Engineer: A lone tryptophan sits on a helix beside an exposed strand in our target, the preprotein translocase subunit SecB from Eubacteriales.

The target sequence: MEQDKELYNEFIKTVELQDIVLGELEIRRAKAPLSGTLSFDLSPNFTLTERTEDRLTATAEFDLKVHEGNNEEVFTINAKFIIKYTFSKDVKVTEEIEERFLKTNVPVNSWPYGRELISSLTTRMGYPSLVIGTFKVF

The starting design, an 83-residue minibinder: SMTKKEKIQKALEKAREYLAELGLSTEEADELLEELEELDEDEVDEFKPFKIEDDGTIYLAFDGVLYEFDENENLVGVINFSQ

Modelled complex:
Amino acid sequence: MEQDKELYNEFIKTVELQDIVLGELEIRRAKAPLSGTLSFDLSPNFTLTERTEDRLTATAEFDLKVHEGNNEEVFTINAKFIIKYTFSKDVKVTEEIEERFLKTNVPVNSWPYGRELISSLTTRMGYPSLVIGTFKVF
Amino acid sequence: SMTKKEKIQKALEKAREYLAELGLSTEEADELLEELEELDEDEVDEFKPFKIEDDGTIYLAFDGVLYEFDENENLVGVINFSQ
Repeated sequence: MEQDKELYNEFIKTVELQDIVLGELEIRRAKAPLSGTLSFDLSPNFTLTERTEDRLTATAEFDLKVHEGNNEEVFTINAKFIIKYTFSKDVKVTEEIEERFLKTNVPVNSWPYGRELISSLTTRMGYPSLVIGTFKVF
Repeated sequence: SMTKKEKIQKALEKAREYLAELGLSTEEADELLEELEELDEDEVDEFKPFKIEDDGTIYLAFDGVLYEFDENENLVGVINFSQ
């Protein structure tokens, strides 16, 4: 609806990204790399962890599993980023606005961090560097 | 060499196999395969769930999942946004 788009635009105009930090990281090496082709399964998850009258905190989780063929795990990486935003206390923030923000702006802002971390960690772990693509909207 | 339509079809079939091996629904993949079959080669660029990059990387997106294939249509990655 046009009213919903207008309310979202009013909210977004006031949003400022304040900080992105790595909150948790777990890596596990299950086996040494073999000569086979590696493939990955990535499950990103974006959640709202705190909302006040003028602040919003989200968590971006990147749960990566890398395997050979489709049946043998090689390693895993689970990374959680904490993303902090401010916005004007004068705008109305509904659940619908929060949901859209979690599905659009939060992934867009955090994806480069997850992408870079996965690339640098896979290299440091002695595997071929894994560079996931840019965030794509469906 | 394979046509663009043939590349898309092969990628879709591999995504279908991935879903079937996990015991997940293949219904949308099957519907997309039927839709693709009705398109002529010059209409294939309008097949929205699919993109081929300049380096040959293939992306296919449907049902909340993004599939990545290398230039030889091997499935190299899956990103599941649906949780």

How do they meet?

Analyst: All structures and outcomes here are computed, with no experimental check. The binder's fourth strand pairs with the target's strand, V76, V78 and N80 making backbone hydrogen bonds to target F40 and L42. Binder I79 and F81 rest against that tryptophan, W111. Binder Y59, A61 and L66 meet the target loop carrying K136 and F138, and binder Y18 hydrogen-bonds to target D41.

Engineer: Rank E21I/V78I/Q83E against the starting design. Which binds more strongly?

Analyst: The starting design, by a wide predicted margin. The variant cannot be placed reliably. Binder V78 pairs with target F40 and L42, so a larger side chain might disturb that strand. But E21I on the first helix and Q83E at the tail also shift charge, leaving the cause open.

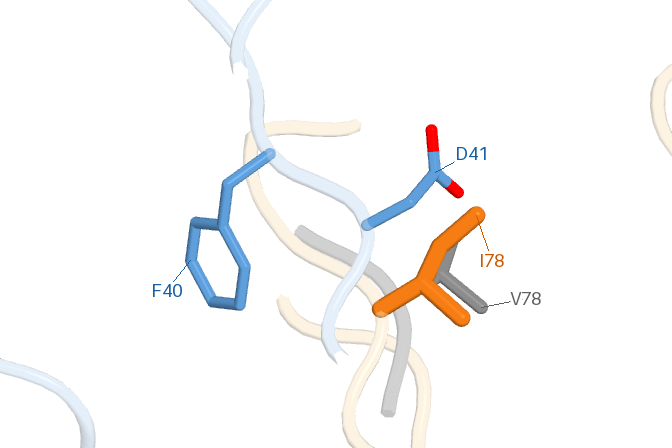
V78I on the earlier pose near target F40 and D41, with old side chains gray, new ones orange and target residues blue. The close-ups each come from a single predicted structure, whose polar contacts are dashed; the discussion ignores those that don't recur across predictions.

Engineer: Is S82N better, worse or the same?

Analyst: Better, as predicted, and it becomes the current lead. Neither serine nor asparagine at this binder loop position touches the target consistently, so the contacts don't explain the gain.

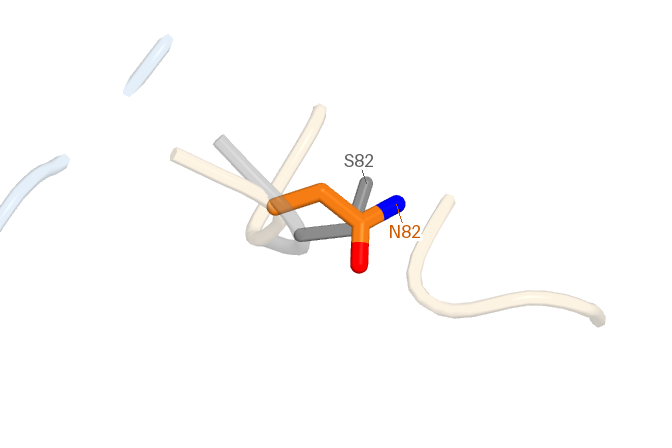
S82N, with no target residue close enough to draw.

Engineer: True or false: S25D/A29V/N80Q and the current lead bind about equally.

Analyst: False; predicted binding is far worse, with no dependable pose. Binder S25 and A29, in a loop and the second helix, have no steady target contact. N80 pairs with target L42, making its lengthening a suspect, though the other edits could upset the fold.

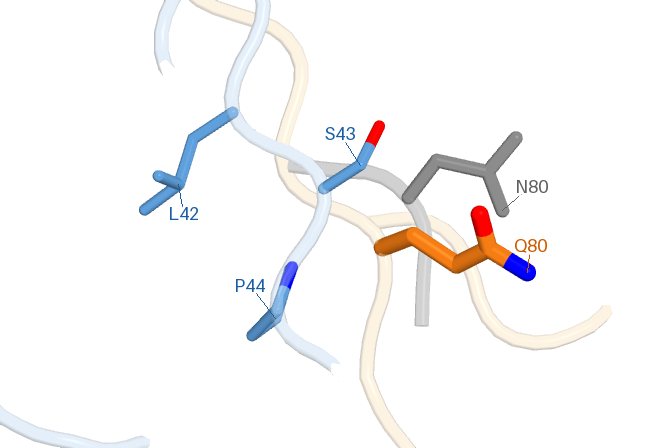
N80Q on the earlier pose, beside target L42, S43 and P44.

Engineer: Does E53D/V76L/N80Q reduce binding?

Analyst: Yes, sharply in the prediction, and the pose becomes uncertain. Binder E53, on the first strand, has no stable contact here. V76 and N80 hold opposite ends of the pairing, at target F40 and L42. N80Q recurs, but again not alone.

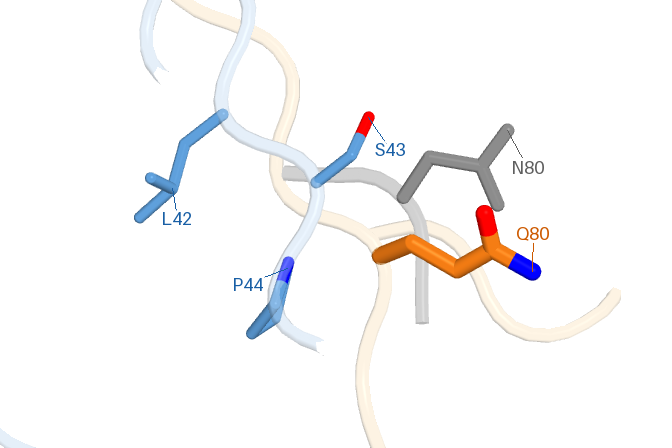
N80Q laid onto the earlier pose near target L42, S43 and P44.

Engineer: Does V65D help or hurt?

Analyst: It hurts predicted binding badly, leaving no clear placement. Binder V65 has no lasting target contact, so the effect may be indirect. Aspartate is charged and suits strands poorly, and could unsettle the third strand.

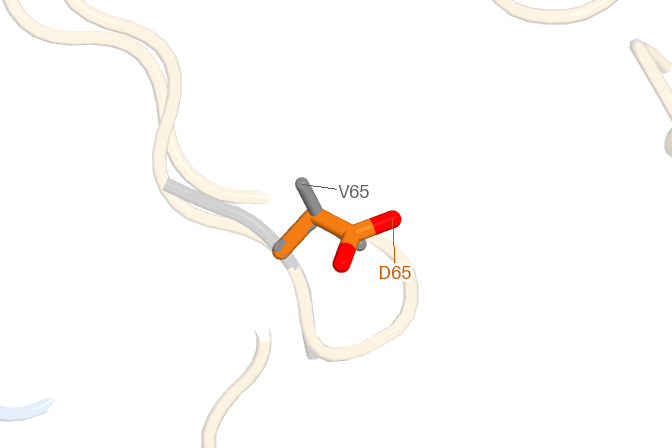
V65D on the earlier pose, with no target residue near enough to show.

Engineer: Is V76Q harmful or helpful to the complex?

Analyst: Very harmful, by the prediction. The binder adopts a different pose, trading V76's backbone bond to target F40 for Q76's glancing contact with target G133 and F135. Valine favors strand geometry, which may help keep the pairing aligned.

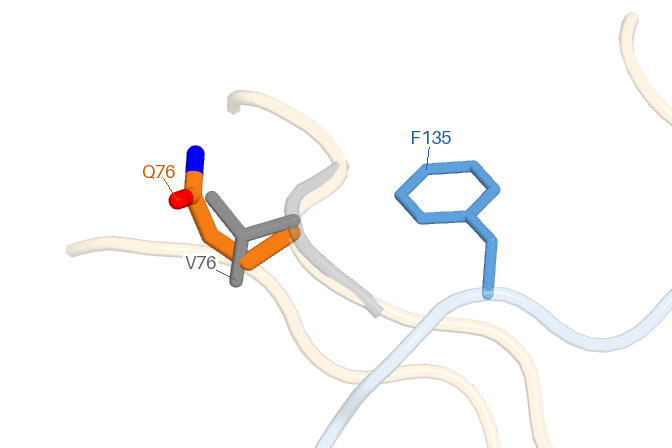
V76Q near target F135, with the old binder laid onto the new pose.

Engineer: Which binds more strongly, G77K/I79V/F81Q or the current lead?

Analyst: The current lead is predicted to be far stronger; the variant finds no settled position. In the lead, binder I79 nestles against target F40, L42, P44 and W111, and F81 against P44, W111, F135 and F138. Shrinking one and making the other polar plausibly weakens this hydrophobic cluster. Lysine also adds bulk where binder G77 grazes target F40.

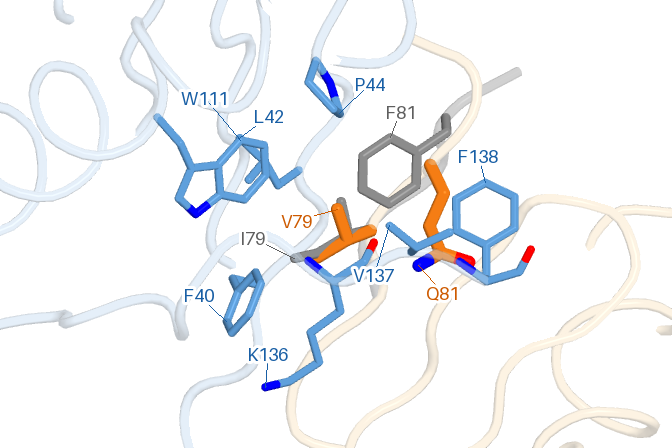
I79V and F81Q on the earlier pose, among target F40, L42, P44, W111 and F138.

Engineer: Is L75N/G77W/I79M better, worse or the same?

Analyst: Much worse in the prediction, with an unreliable pose. Binder L75 only brushes target S39. Tryptophan may not fit where G77 lies by target F40, and flexible methionine may fill I79's place less snugly. Their effects can't be separated.

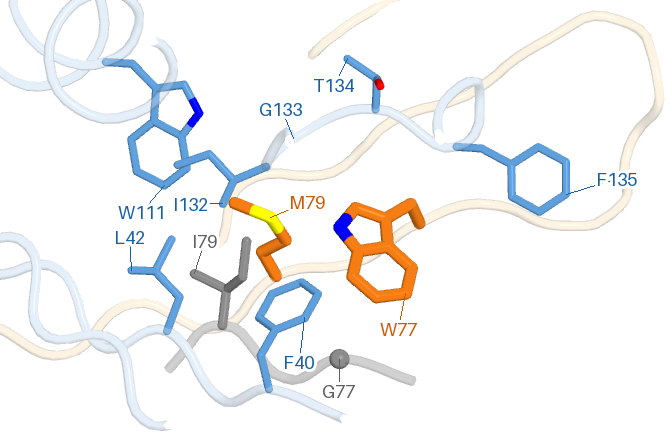
I79M and G77W near target F40, L42, W111 and F135.

Engineer: Y18S/L75H/F81I binds about as well as the current lead. True or false?

Analyst: False; it is expected to bind far worse and has no convincing pose. Serine is probably too short for binder Y18's hydrogen bond to target D41, and isoleucine lacks F81's flat ring against target W111 and F135. Either could matter, as could the histidine near target S39.

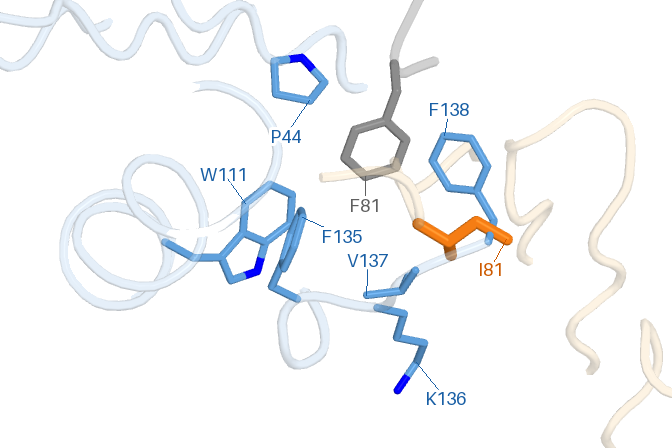
F81I on the earlier pose, facing target P44, W111 and F135.

Engineer: Does A61Q/G64A/I79K weaken binding?

Analyst: Yes, predicted binding drops steeply and the placement is unresolved. Lysine would put a charge into the nonpolar surroundings of binder I79. Glutamine may crowd target F138, which binder A61 touches, and G64A could stiffen a binder loop. Any of these might contribute.

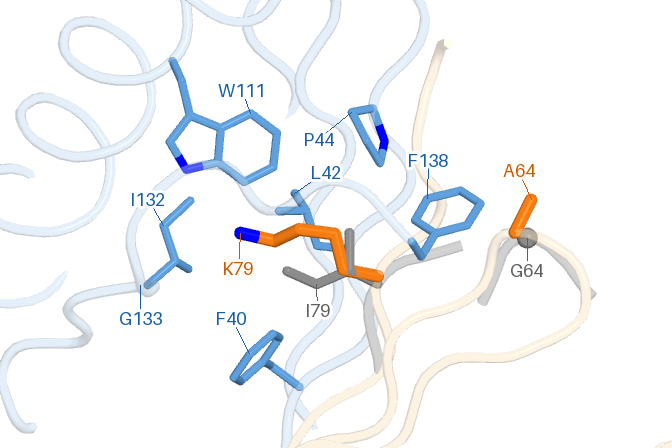
I79K and G64A on the earlier pose, with target F40, L42, W111 and F138.

Engineer: Does L66Q/V76I/N80G help or hurt?

Analyst: It hurts greatly in the prediction, and no trustworthy pose emerges. Binder L66 only skims target K136 in this lead. V76I and N80G alter both ends of the pairing strand, and glycine might loosen the end at target L42. No individual edit can be blamed.

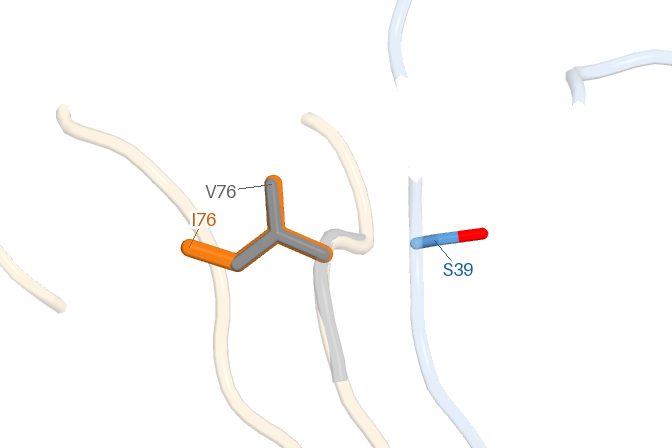
V76I on the earlier pose, next to target S39.

Engineer: Is N80V harmful or helpful?

Analyst: Strongly harmful to the modelled complex, which loses its defined pose. Binder N80 bonds to target L42 through backbone atoms that valine also has, so that contact doesn't explain it. Since candidates with glutamine or glycine here also fare poorly, asparagine's particular size and polarity may matter.

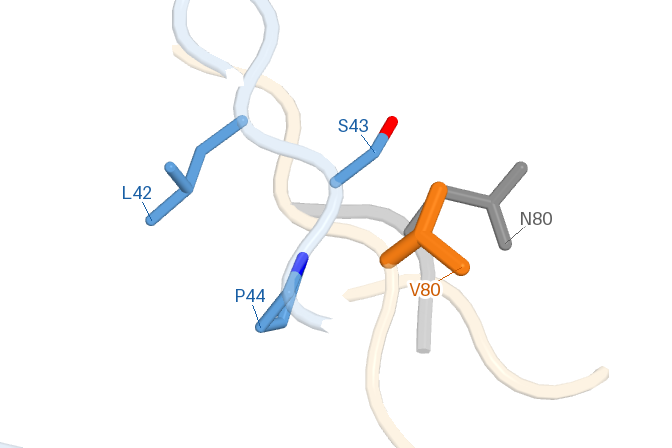
N80V on the earlier pose, alongside target L42, S43 and P44.

Engineer: How does I79A rank against the current lead?

Analyst: Far below it in predicted binding, with no secure placement. This isolates binder I79, and a methyl group can hardly span target F40, L42, P44 and W111. With the valine, methionine and lysine candidates also faring badly, I infer that isoleucine's branched, nonpolar shape suits this spot.

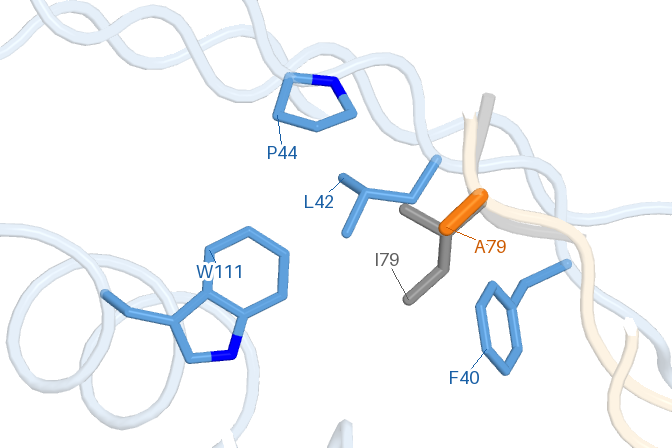
I79A on the earlier pose, surrounded by target F40, L42, P44 and W111.

Engineer: Is E37D/E73V/Q83N better, worse or the same?

Analyst: Better in predicted binding, so it becomes the current lead, with S82N retained. Binder positions 37, in the second helix, and 73, in a loop, make no steady target contact before or after. N83 grazes target N45 just as Q83 does. The contacts leave this gain unexplained.

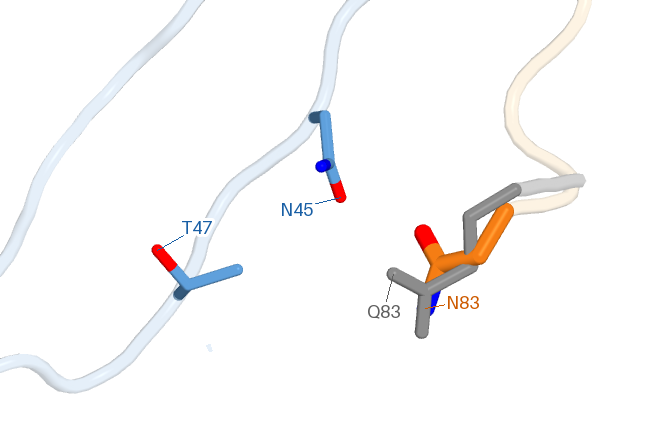
Q83N near target N45 and T47.

Engineer: True or false: V65I/L66Q/E68I and the current lead bind about equally.

Analyst: False; the variant is predicted to bind better, and all three edits carry forward. On the binder's third strand, Q66 keeps leucine's packing against target F138 and adds a hydrogen bond to the backbone of target K136. I68 sits against target F40, which glutamate scarcely reaches, and a nonpolar side chain suits that ring. I65 makes no steady contact but, unlike aspartate, preserves valine's strand-friendly character.

Elsewhere, binder K51 gains packing on target F138 and binder E53 a salt bridge to target K136, while binder I79 loses touch with F40. Credit belongs to the set, especially since L66Q also appears in an earlier, much poorer candidate.

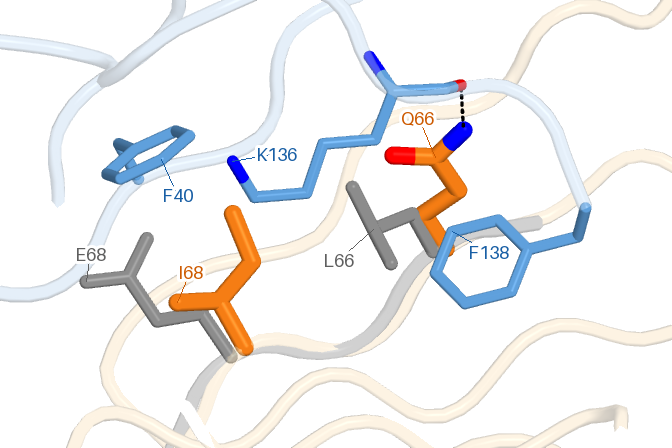
L66Q and E68I with target F40, K136 and F138.

Engineer: Does Q66R reduce binding?

Analyst: Yes, heavily, according to the prediction, and the pose is no longer assured. Binder Q66 bonds to the backbone of target K136 while lying against F138. Both leucine and glutamine are accommodated here, so arginine may be too long, or its positive charge unwelcome beside that lysine.

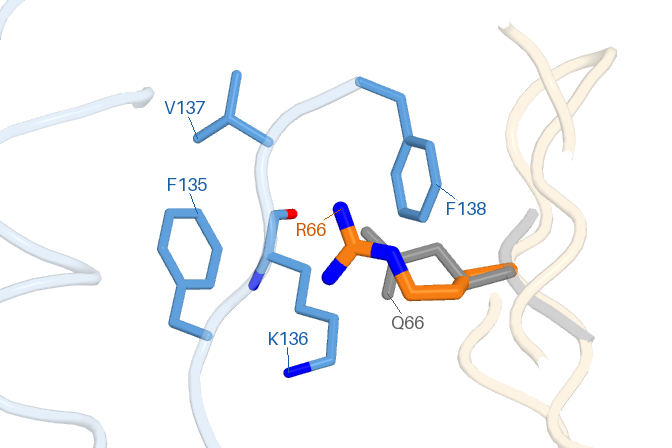
Q66R on the earlier pose, beside target F135, K136, V137 and F138.

Engineer: Does K51I/I79W/F81L help or hurt?

Analyst: It hurts predicted binding severely, with no reliable arrangement. Tryptophan may overfill binder I79's space between target L42, P44 and W111. Leucine removes binder F81's ring, and K51I changes a side chain resting on target F138. All the replacements are hydrophobic, so hydrophobicity alone seems insufficient.

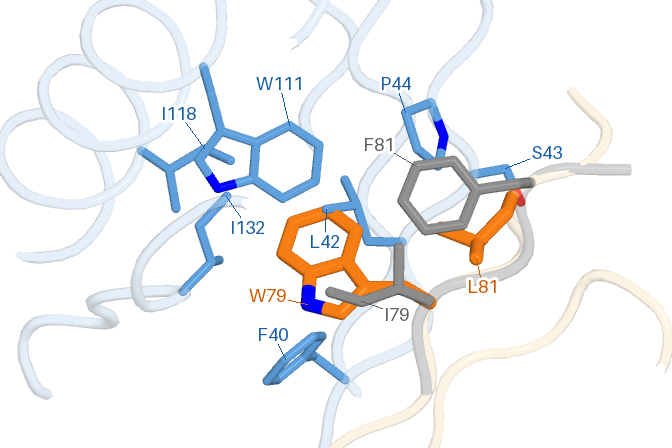
I79W and F81L on the earlier pose, near target F40, L42, P44 and W111.

Engineer: Is P49A/Q66R/G77D harmful or helpful?

Analyst: Very harmful in the prediction; the binder's position is left in doubt. Q66R alone already has that effect, so we learn little about the others. Binder P49 lightly touches target F138, and G77D would put a charge beside target F40.

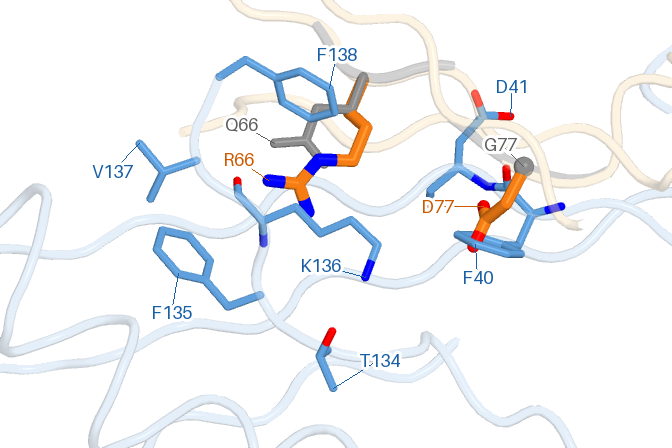
Q66R and G77D on the earlier pose, with target F40, D41, K136 and F138.

Engineer: Which binds more strongly, E28K/N80Q/N83Q or the current lead?

Analyst: The current lead, by a large predicted margin, and the variant lacks a credible pose. E28K reverses a charge on the binder's second helix, with no steady target contact. Binder N83, which packs against target N45 in this lead, is lengthened, as is N80 opposite target L42. That fits a preference for N80 without isolating it.

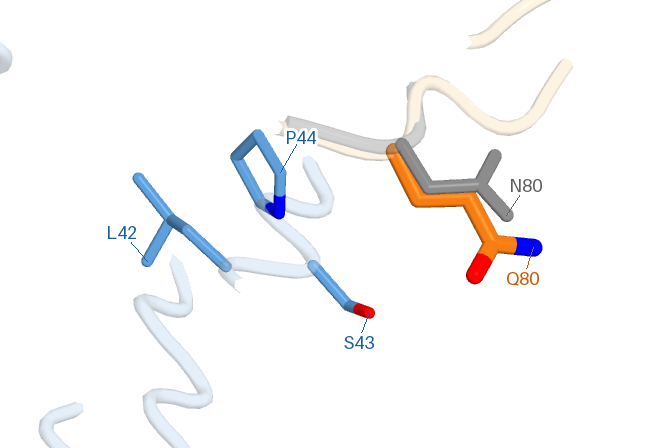
N80Q placed on the earlier pose, by target L42, S43 and P44.

Engineer: Which design comes out best overall?

Analyst: The one carrying E37D/V65I/L66Q/E68I/E73V/S82N/Q83N. It has a confidently modelled interface and is predicted to bind far better than the start.

Its sequence: SMTKKEKIQKALEKAREYLAELGLSTEEADELLEELDELDEDEVDEFKPFKIEDDGTIYLAFDGIQYIFDENVNLVGVINFNN

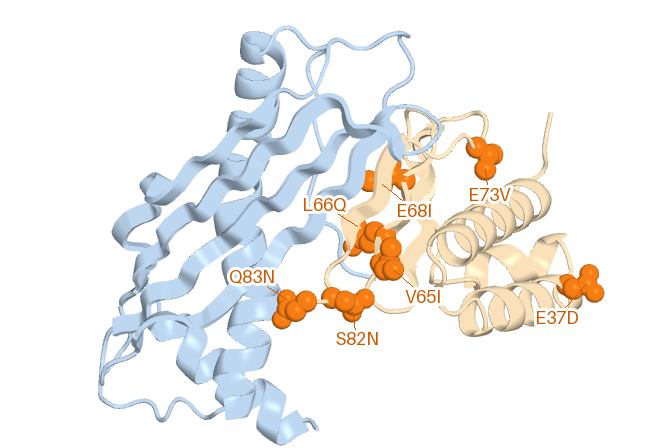
The final complex, with the target pale blue, the binder pale orange and side chains that differ from the start as orange spheres.

Engineer: What does this target want from a binder?

Analyst: The predictions favor a strand that pairs with target F40 and L42 through binder V76, V78 and N80, with isoleucine at 79 and an aromatic ring at 81 against target P44 and W111. The evidence is firmest for V76, I79 and N80, where single edits cause large predicted losses.

Around that core, the favored binder has nonpolar I68 on target F40 and neutral Q66 reaching the backbone of target K136. Binder K51, Y59 and A61 pack against target F138, acidic E53 pairs with target K136, and Y18 bonds to target D41. At the tail, N82 is preferred to serine for reasons the contacts don't reveal.

The predictions argue against aspartate at binder position 65, arginine at 66, glutamine at 76, alanine at 79 and valine at 80. Bulk or charge at 77, other replacements at 79 and loss of the ring at 81 also look risky, though that evidence comes only from combined edits.